The hydrophobic face of NEDD8, a ubiquitin-like protein, poses a mixed chemical problem. A shallow patch of aliphatic side chains is bordered by lysines and arginines and runs into a flexible C-terminal tail, so a binder has to cover nonpolar surface while accommodating charges and exposed backbone. The structures and binding effects described here were all predicted by computation and do not represent experimental findings.

NEDD8 sequence: MLIKVKTLTGKEVELDIEASDKVERIKEKVEAKEGIPPPQQRLIYAGKQMSDEKTAADYKITGGAVLHLVLALRGGLIA

Starting antibody Fv: VH: EVQLVESGGGLVKPGGSLKLSCAASGFTFSKHYMSWVRQTPEKRLEWVAMISGDGGSTYYPDSVKGRFTISRDNAKNTLYLQMSSLRSEDTAMYYCARNHEKTIFDYWGQGTLVTVSA VL: DIQMTQSPASQSASLGESVTITCLASQTIELNLAWYQQKPGKSPQLLIYAALLPADGVPSRFSGSGSGTKFSFKISSLQAEDFVSYYCQQSYSNSFTFGGGTKLEIK

Folding the sequences together gives this model.
């Protein structure tokens, strides 16, 4: 199924995924197109941060879904 | 540890000029967008300038455009803000800030105070 | 410019209670919202980015939600150190704007 991954700056990337694909696999497909390592990726769908060990089906993702990609923040607030 | 240390604040008369500096350490300075953000006496936060990692792109709100110039020296790990034609409404604490993804401010310095008064 | 309307301007609460702060954007900003904490005499510090993601090291009692034009920031089980000021900030445009701030005071 075809989905879109949208960055906060508005860039869209189209991915072909399976309902059985884990989120970590989706992040690998993003890396192949954008060069961003999976540990630096945060994916958001339907108001939730997606967990690597869950599948697209677990989040009820269907064709035409839009996932948001955000780069992880380093050097957090309370140091 | 990321550190940002501002300097160069002070008292200046309306119409005057002042140059702020920010010494950066603890990260690869040239790979980050950097910003200046100010806080007014009324505690409002206002973004006033942003510059790309290589210095090739600069951004300003209309309130300071043409009066403020952001610049950087990547060899010295230093960010600058040249302010001119200063007005009383420019009175604020000026913070140096590091941008994440050209958007949000993930590290802030402690600020340098600029007072514009006759 | 995108205007950010933050409410309330001040809020009183007791230790252990929960509070919710809101920001309204004058146009859609999608998920491009951050929340900052500012302690007296200190610079702001990032708590939440992309409307809902905690920055590293932020306690789990801090959470954010919303998208588009309406955003909420919640503090559950208030601690003494939480009675400080909070700001939202949009980053949808290259002309970043902040909400007016919320001062949280102990009852």
């Amino acid at each position: 199924m075809l989905i879109k991954v949208k960055t906060l700056t508005g860039k869209e990337v189209e991915l072909d995924i399976e309902a059985s694909d884990k989120v970590e696999r989706i992040k690998e497909k993003v890396e192949a197109k954008e060069g961003i390592p999976p540990p630096q990726q945060r994916l958001i769908y339907a108001g939730k941060q997606m967990s690597d060990e869950k599948t697209a089906a677990d989040y009820k993702i269907t064709g035409g879904a839009v996932l948001h990609l955000v780069l992880a923040l380093r050097g957090g607030l309370i140091a | 540890e990321v550190q940002l240390v501002e300097s160069g604040g002070g008292l200046v008369k309306p119409g005057g000029s002042l140059k702020l500096s920010c010494a950066a350490s603890g990260f690869t300075f040239s790979k980050h967008y950097m910003s200046w953000v100010r806080q007014t006496p009324e505690k409002r936060l206002e973004w006033v300038a942003m510059i790309s990692g290589d210095g090739g792109s600069t951004y300003y709100p209309d309130s300071v455009k043409g009066r403020f110039t952001i610049s950087r020296d990547n060899a010295k790990n230093t960010l600058y803000l040249q302010m001119s034609s200063l007005r009383s409404e420019d009175t604020a604490m000026y913070y140096c800030a590091r941008n994440h993804e050209k958007t949000i401010f993930d590290y802030w310095g402690q600020g340098t105070l600029v007072t514009v008064s006759a | 410019d995108i205007q950010m309307t933050q409410s309330p301007a001040s809020q009183s609460a007791s230790l252990g209670e929960s509070v919710t702060i809101t920001c309204l954007a004058s146009q859609t900003i999608e998920l491009n919202l951050a929340w900052y904490q500012q302690k007296p005499g200190k610079s702001p510090q990032l708590l939440i980015y992309a409307a809902l993601l905690p920055a590293d090291g932020v306690p789990s009692r801090f959470s954010g939600s919303g998208s588009g034009t309406k955003f909420s920031f919640k503090i559950s089980s208030l601690q003494a150190e939480d009675f400080v000021s909070y700001y939202c900030q949009q980053s949808y445009s290259n002309s970043f704007t902040f909400g007016g701030g919320t001062k949280l005071e102990i009852k």

Each chain was numbered sequentially. Antibody residues carry the prefix VH or VL, and residues without a prefix belong to NEDD8. Every trial was compared with the baseline, the best design up to that point.

Trial 1 combined VH Y107W + VL L31K. VH Tyr107 had only grazed the tail, whereas VL Leu31, in CDR-L1, rested on Ile44 and His68. With these mutations, the complex was predicted to be far more loosely bound. No reliable binding mode emerged, so new contacts could not be assigned. Placing a charge against Ile44 was a plausible cause.

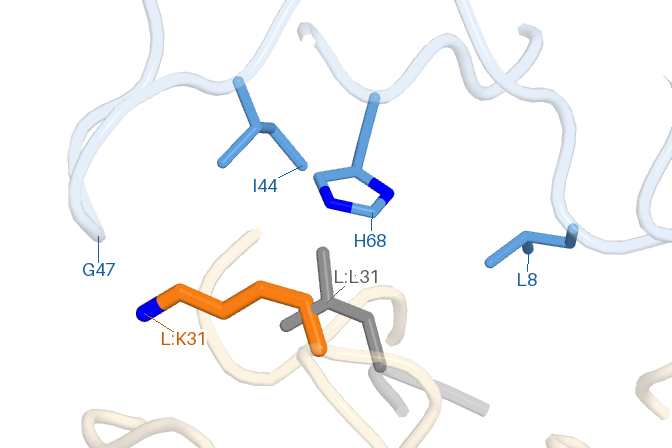
VL L31K is shown near Leu8, Ile44 and His68, with the old side chain gray, the new one orange and NEDD8 residues blue. Dashes in these pictures mark polar contacts in a single prediction; the text goes by what most predictions agree on, which may be fewer bonds.

Trial 2 introduced VH T103L + VL N32V. VH Thr103, in CDR-H3, had no consistent contact, and VL Asn32 lay against Leu8. The computed verdict was beneficial, and the variant became the baseline. VH Leu103 reached Leu8 and Thr9, VL Val32 retained Leu8, and VL Leu31 and VL Leu52 picked up Leu8 and Gln49, respectively. Surrounding the exposed Leu8 with aliphatic rather than polar groups probably buried it more favorably.

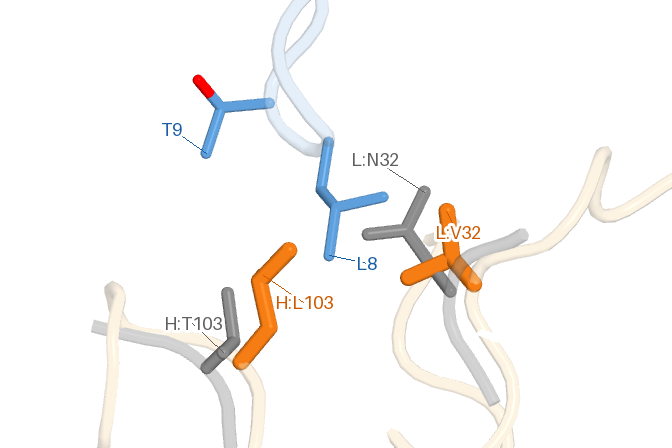
VH T103L + VL N32V are shown with Leu8 and Thr9.

Trial 3 tested VH E101M + VH I104R. VH Glu101 lay against Leu71 and hydrogen-bonded to its backbone, while VH Ile104 barely reached Leu8. Introducing the pair gave looser predicted binding. Both new side chains merely skimmed NEDD8, and VH Met101 and its neighbor VH His100 were both left without a hydrogen bond to Leu71. The loop appeared to have lost its polar hold on the strand leading into the tail.

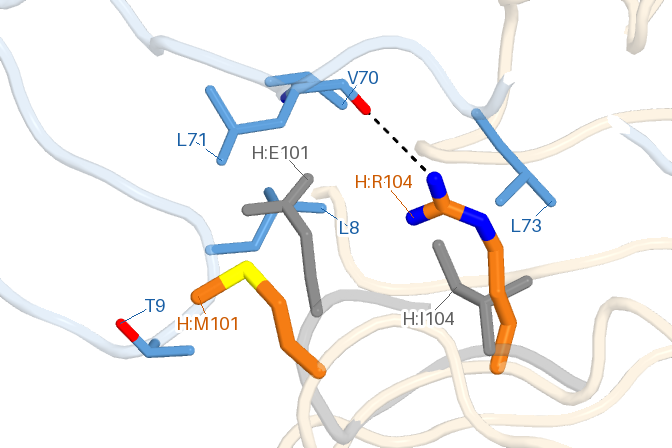
VH E101M + VH I104R are shown with Leu8, Thr9, Val70, Leu71 and Leu73.

Trial 4 made VH D106A + VL Y49L + VL D56E. VH Asp106 touched Leu73, the framework residue VL Tyr49 covered Val70 and Leu73, and VL Asp56, in CDR-L2, met Arg74. The modelled complex seemed more tightly bound, and all three mutations were carried forward. VH Ala106 and VL Glu56 kept the same partners, VL Leu49 retained only Val70, and VL Leu31 left Leu8. These contacts did not explain the gain, although removing a carboxylate from beside Leu73 may have helped.

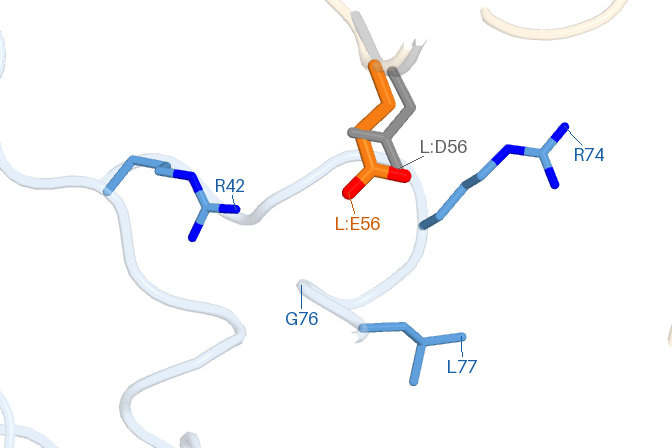
VL D56E is shown with Arg42, Arg74, Gly76 and Leu77.

Trial 5 paired VH E101D + VL A50F. VH Glu101 touched Val70 and Leu71, with its hydrogen bond to the latter, and VL Ala50 sat against Val70. The prediction was strongly detrimental, and the variant could not be placed on NEDD8 with confidence. The shorter acid may have fallen short of the backbone, or the phenyl ring may have overfilled a space suited to a methyl group.

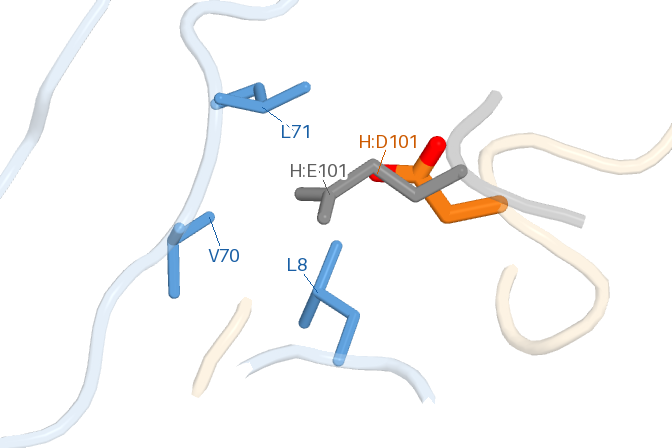
VH E101D is shown with Leu8, Val70 and Leu71.

Trial 6 examined VH H100F + VL E56D. VH His100 contacted Leu71 and Leu73 and hydrogen-bonded to the Leu71 backbone, while VL Glu56 lay along Arg74. Looser binding was predicted. VH Phe100 added Ala72, and VL Ala50 gained Leu8, but the phenyl ring could not form the hydrogen bond, and VL Asp56 only brushed the tail. The extra nonpolar contact apparently did not make up for these losses.

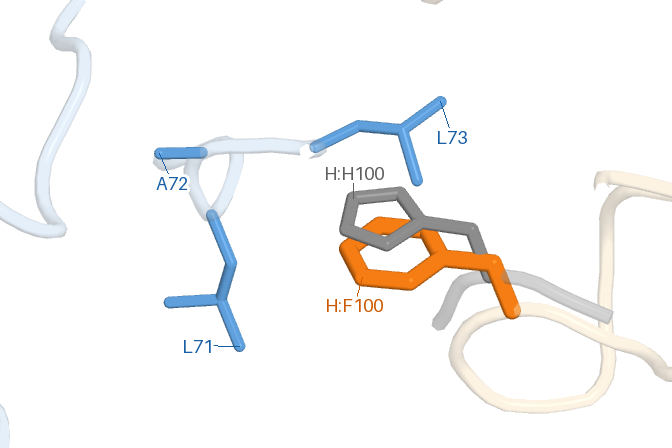
VH H100F is shown with Leu71, Ala72 and Leu73.

Trial 7 applied VL L31S + VL E56W, replacing the leucine on Ile44 and His68 and the glutamate beside Arg74. The predicted complex was much more loosely bound. VL Ser31 made no lasting contact, whereas VL Trp56 still lay against Arg74. Uncovering part of the hydrophobic patch and removing an acid from a basic neighborhood could both have contributed.

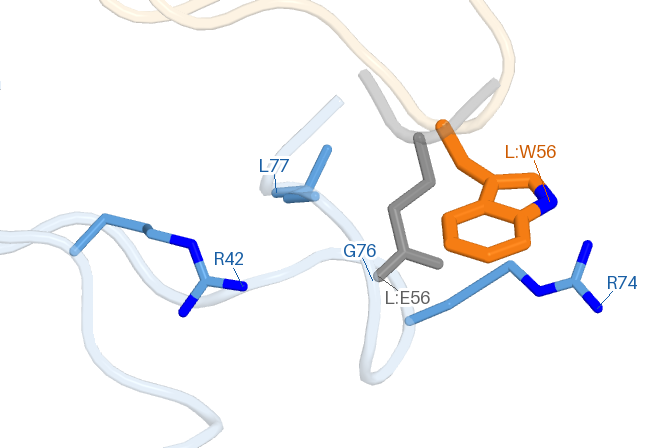
VL E56W is shown with Arg42, Arg74, Gly76 and Leu77.

Trial 8 comprised VL A50T + VL A55S. VL Ala50 contacted Val70, and VL Ala55 was only marginally in touch with Leu73. The computed effect was highly detrimental. VL Thr50 reached Leu8 as well as Val70, VL Ser55 stayed marginal, VH Glu101 gained Leu8, and VL Glu56 hydrogen-bonded to the Gly75 backbone. The added contacts did not account for the decline, which might have reflected the cost of burying hydroxyl groups among nonpolar residues.

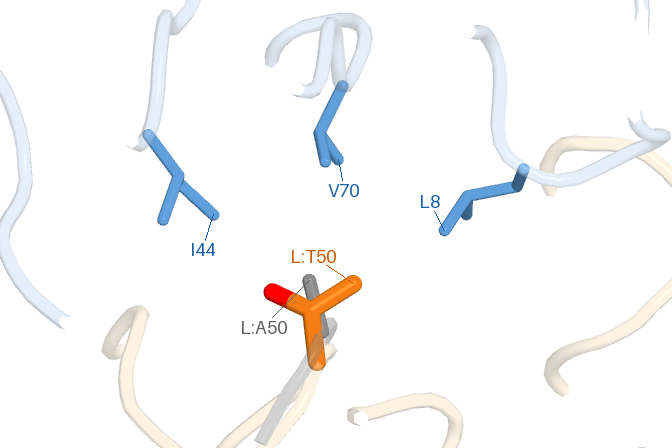
VL A50T is shown with Leu8, Ile44 and Val70.

Trial 9 brought together VH E101V + VL L31F + VL L53E. VH Glu101 held the Leu71 backbone, VL Leu31 covered Ile44 and His68, and VL Leu53 nestled among Arg42, Ile44, Gln49 and Val70. Much looser binding was predicted, with no dependable structure for the complex. Valine lacks a hydrogen-bonding side chain, and a carboxylate was probably ill suited to Ile44 and Val70 despite the nearby Arg42, but the effects could not be separated.

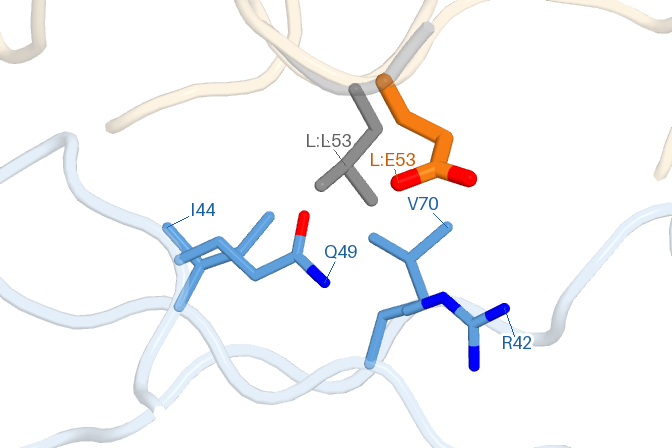
VL L53E is shown with Arg42, Ile44, Gln49 and Val70.

Trial 10 introduced VL L49Y + VL L53F at two leucines that shared Val70, the second also touching Arg42, Ile44 and Gln49. The complex seemed far less tightly bound in the model. VL Tyr49 regained Leu73 and hydrogen-bonded to its backbone, VL Phe53 kept the leucine's partners, and VL Ala50 gained Leu8, while VL Leu52 lost Gly47. The contacts offered little explanation, though rigid rings may have fitted this shallow surface less well than aliphatic chains.

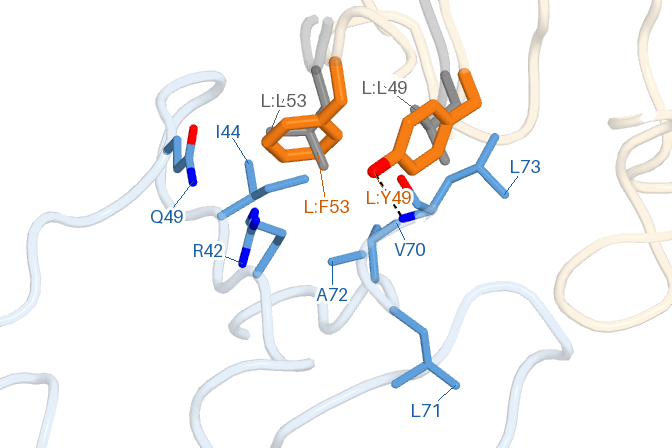
VL L49Y + VL L53F are shown with Arg42, Ile44, Gln49, Val70 and Leu73.

Trial 11 tested VH E101H + VL E56D, exchanging the glutamate on Val70 and Leu71 and the one beside Arg74. The predicted verdict was strongly detrimental. VH His101 preserved the contacts and the hydrogen bond. VL Asp56 formed a salt bridge with Arg42 and main-chain hydrogen bonds with Leu73 and Gly75, and other residues also gained on the tail. However, VL Leu31 and VL Leu53 both lost Ile44, suggesting that tail contacts were a poor exchange for the center of the patch.

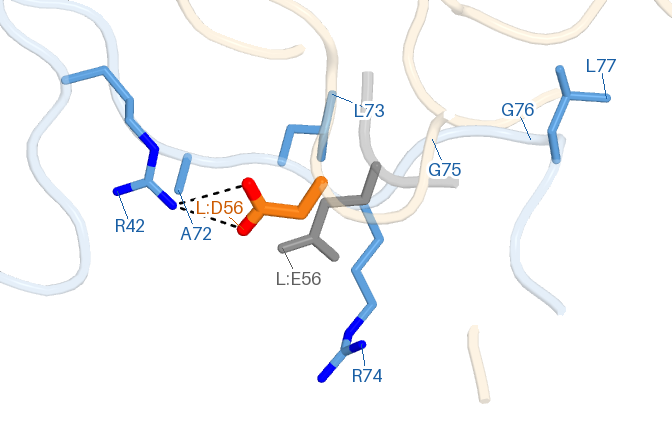
VL E56D is shown with Arg42, Leu73, Arg74 and Gly75.

Trial 12 combined VH Y107E + VL L53M. VH Tyr107 lightly touched Leu73 and Arg74, and VL Leu53 spanned Arg42, Ile44, Gln49 and Val70. Binding was predicted to loosen. VH Glu107 found no stable partner, and although VL Glu56 gained a salt bridge with Arg42, neither VL Met53 nor VL Leu31 contacted Ile44. Once more, a new ion pair seemed not to compensate for leaving Ile44.

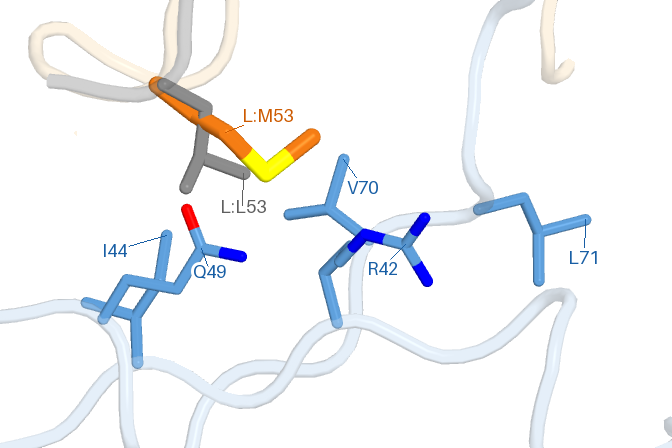
VL L53M is shown with Arg42, Ile44, Gln49 and Val70.

Trial 13 made VL L49M + VL L52I. VL Leu49 touched only Val70, and VL Leu52 lay over Ile44 and Gly47. The modelled complex appeared more tightly bound and became the baseline. VL Met49 extended across Val70, Ala72 and Leu73, and VL Ile52 kept Ile44 while exchanging Gly47 for Lys48. VH Lys102 also gained Thr9, and VH Tyr107 settled on Leu73. The flexible methionine probably followed the start of the tail without disturbing the packing on Ile44.

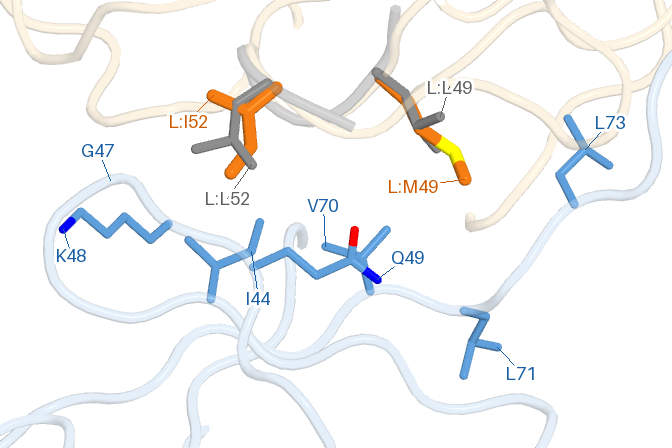
VL L49M + VL L52I are shown with Ile44, Gly47, Lys48, Val70 and Leu73.

Trial 14 examined VH E101I + VL I52Y, altering the glutamate bonded to Leu71 and the isoleucine on Ile44 and Lys48. The computed outcome was severely detrimental. VH Ile101 touched Leu8 and Leu71 without a hydrogen bond, and VL Tyr52 reached only Gly47. VL Leu31 moved from Ile44 to Leu8, and other contacts with Thr9 and Ala72 disappeared. The Fv seemed to have shifted toward Leu8 at the expense of Ile44.

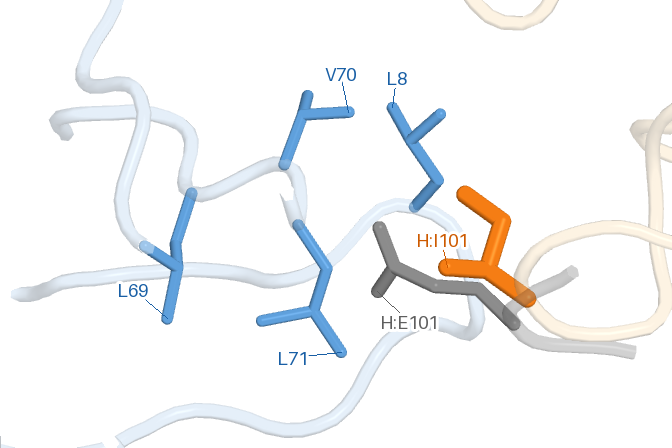
VH E101I is shown with Leu8, Val70 and Leu71.

Trial 15 applied VH K102G + VL L31N + VL L53Y. VH Lys102 touched Thr9, and the two leucines converged on Ile44. Far looser binding was predicted, and no credible binding mode was obtained. Replacing both leucines, one with a polar amide and the other with a bulky phenol, probably disrupted the nonpolar core, and glycine may also have made CDR-H3 more flexible.

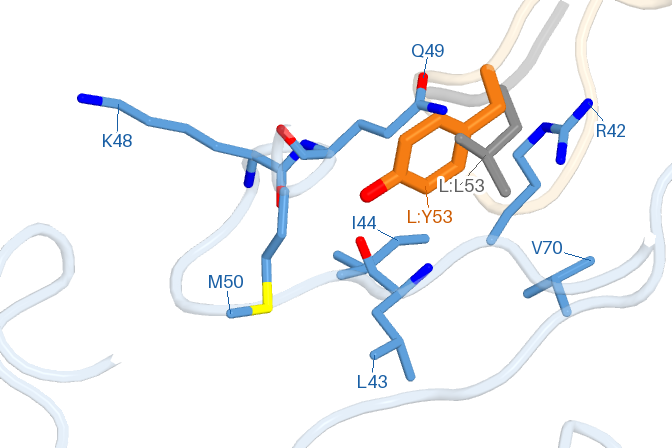
VL L53Y, laid onto the earlier design's pose, is shown with Arg42, Ile44, Gln49 and Val70.

Trial 16 restored two starting residues through VH A106D + VL M49Y. VH Ala106 touched Leu73, and VL Met49 spanned Val70, Ala72 and Leu73. The complex was predicted to be much more loosely bound. VL Tyr49 hydrogen-bonded to the backbone of Leu71 and Leu73 but missed Ala72. VH Asp106 had no steady partner, and VH Tyr107 lost both Leu73 and a hydrogen bond to the Arg74 backbone. VL Leu46 gained Leu73, yet the tail appeared less well seated against VH.

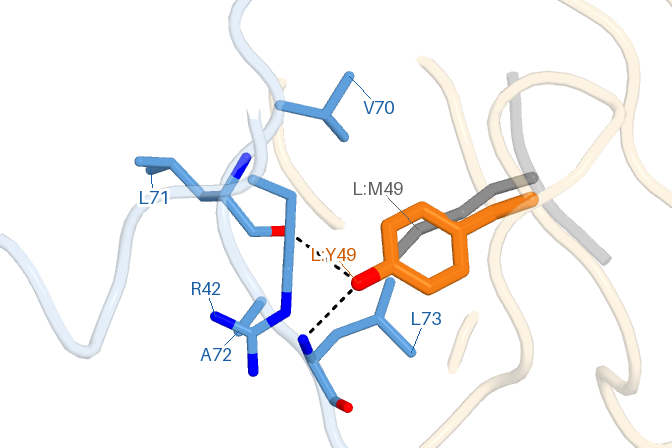
VL M49Y is shown with Val70, Leu71, Ala72 and Leu73.

Trial 17 comprised VH E101H + VL M49Y + VL I52L. The outgoing residues respectively held Val70 and Leu71, spanned Val70 to Leu73, and touched Ile44 and Lys48. The modelled verdict was strongly detrimental. VH His101 touched Leu71 without the hydrogen bond, VL Tyr49 bonded to the Leu73 backbone but missed Ala72, and VL Leu52 lay on Ile44 and Gly47. Despite gains by VL Val32 and VL Leu46, VH Lys102 lost Thr9 and VH Tyr107 lost Leu73, which suggested a weakened grip by CDR-H3.

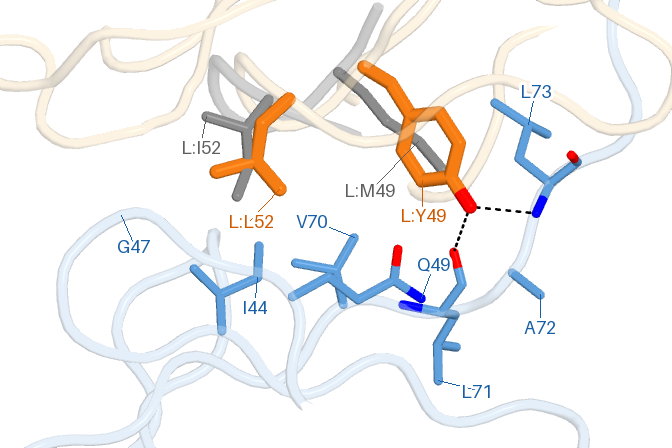
VL M49Y + VL I52L are shown with Ile44, Gly47, Val70, Ala72 and Leu73.

The best design overall came from trial 13. It differed from the start by VH T103L + VH D106A + VL N32V + VL Y49M + VL L52I + VL D56E and was predicted to bind far better, through a confidently modelled interface.

Final Fv: VH: EVQLVESGGGLVKPGGSLKLSCAASGFTFSKHYMSWVRQTPEKRLEWVAMISGDGGSTYYPDSVKGRFTISRDNAKNTLYLQMSSLRSEDTAMYYCARNHEKLIFAYWGQGTLVTVSA VL: DIQMTQSPASQSASLGESVTITCLASQTIELVLAWYQQKPGKSPQLLIMAAILPAEGVPSRFSGSGSGTKFSFKISSLQAEDFVSYYCQQSYSNSFTFGGGTKLEIK

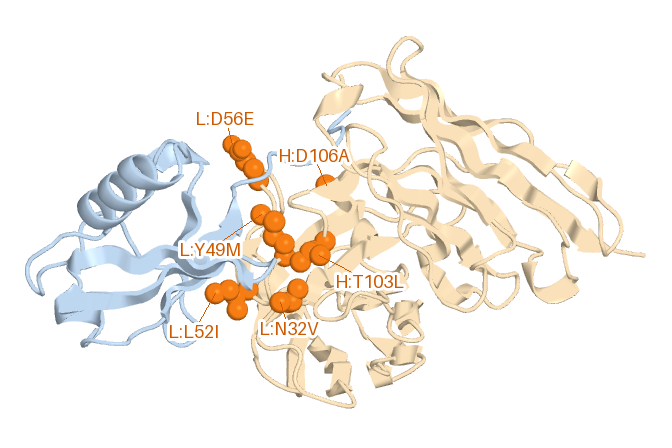
The final complex is shown with NEDD8 pale blue, the Fv pale orange and the side chains that differ from the start as orange spheres.

Because mutations were always made in combination, preferences at single positions remained inferences. The predictions favored an aliphatic core, with VL Leu31, VL Ile52 and VL Leu53 on Ile44, a small VL Ala50 and a flexible VL Met49 on Val70, VH Leu103 on Leu8 and Thr9, and VH Ala106 beside Leu73. They favored polar groups where backbone or charge was available: VH His100 and VH Glu101 at the Leu71 backbone, VH Tyr107 at the Arg74 backbone, and the acids VL Glu30 and VL Glu56 opposite Lys6 and Arg74. They disfavored variants that put polar or aromatic residues into the core, replaced VH Glu101 or returned tyrosine to VL position 49. Extra hydrogen bonds and salt bridges did not rescue predicted binding when packing on Ile44 was given up.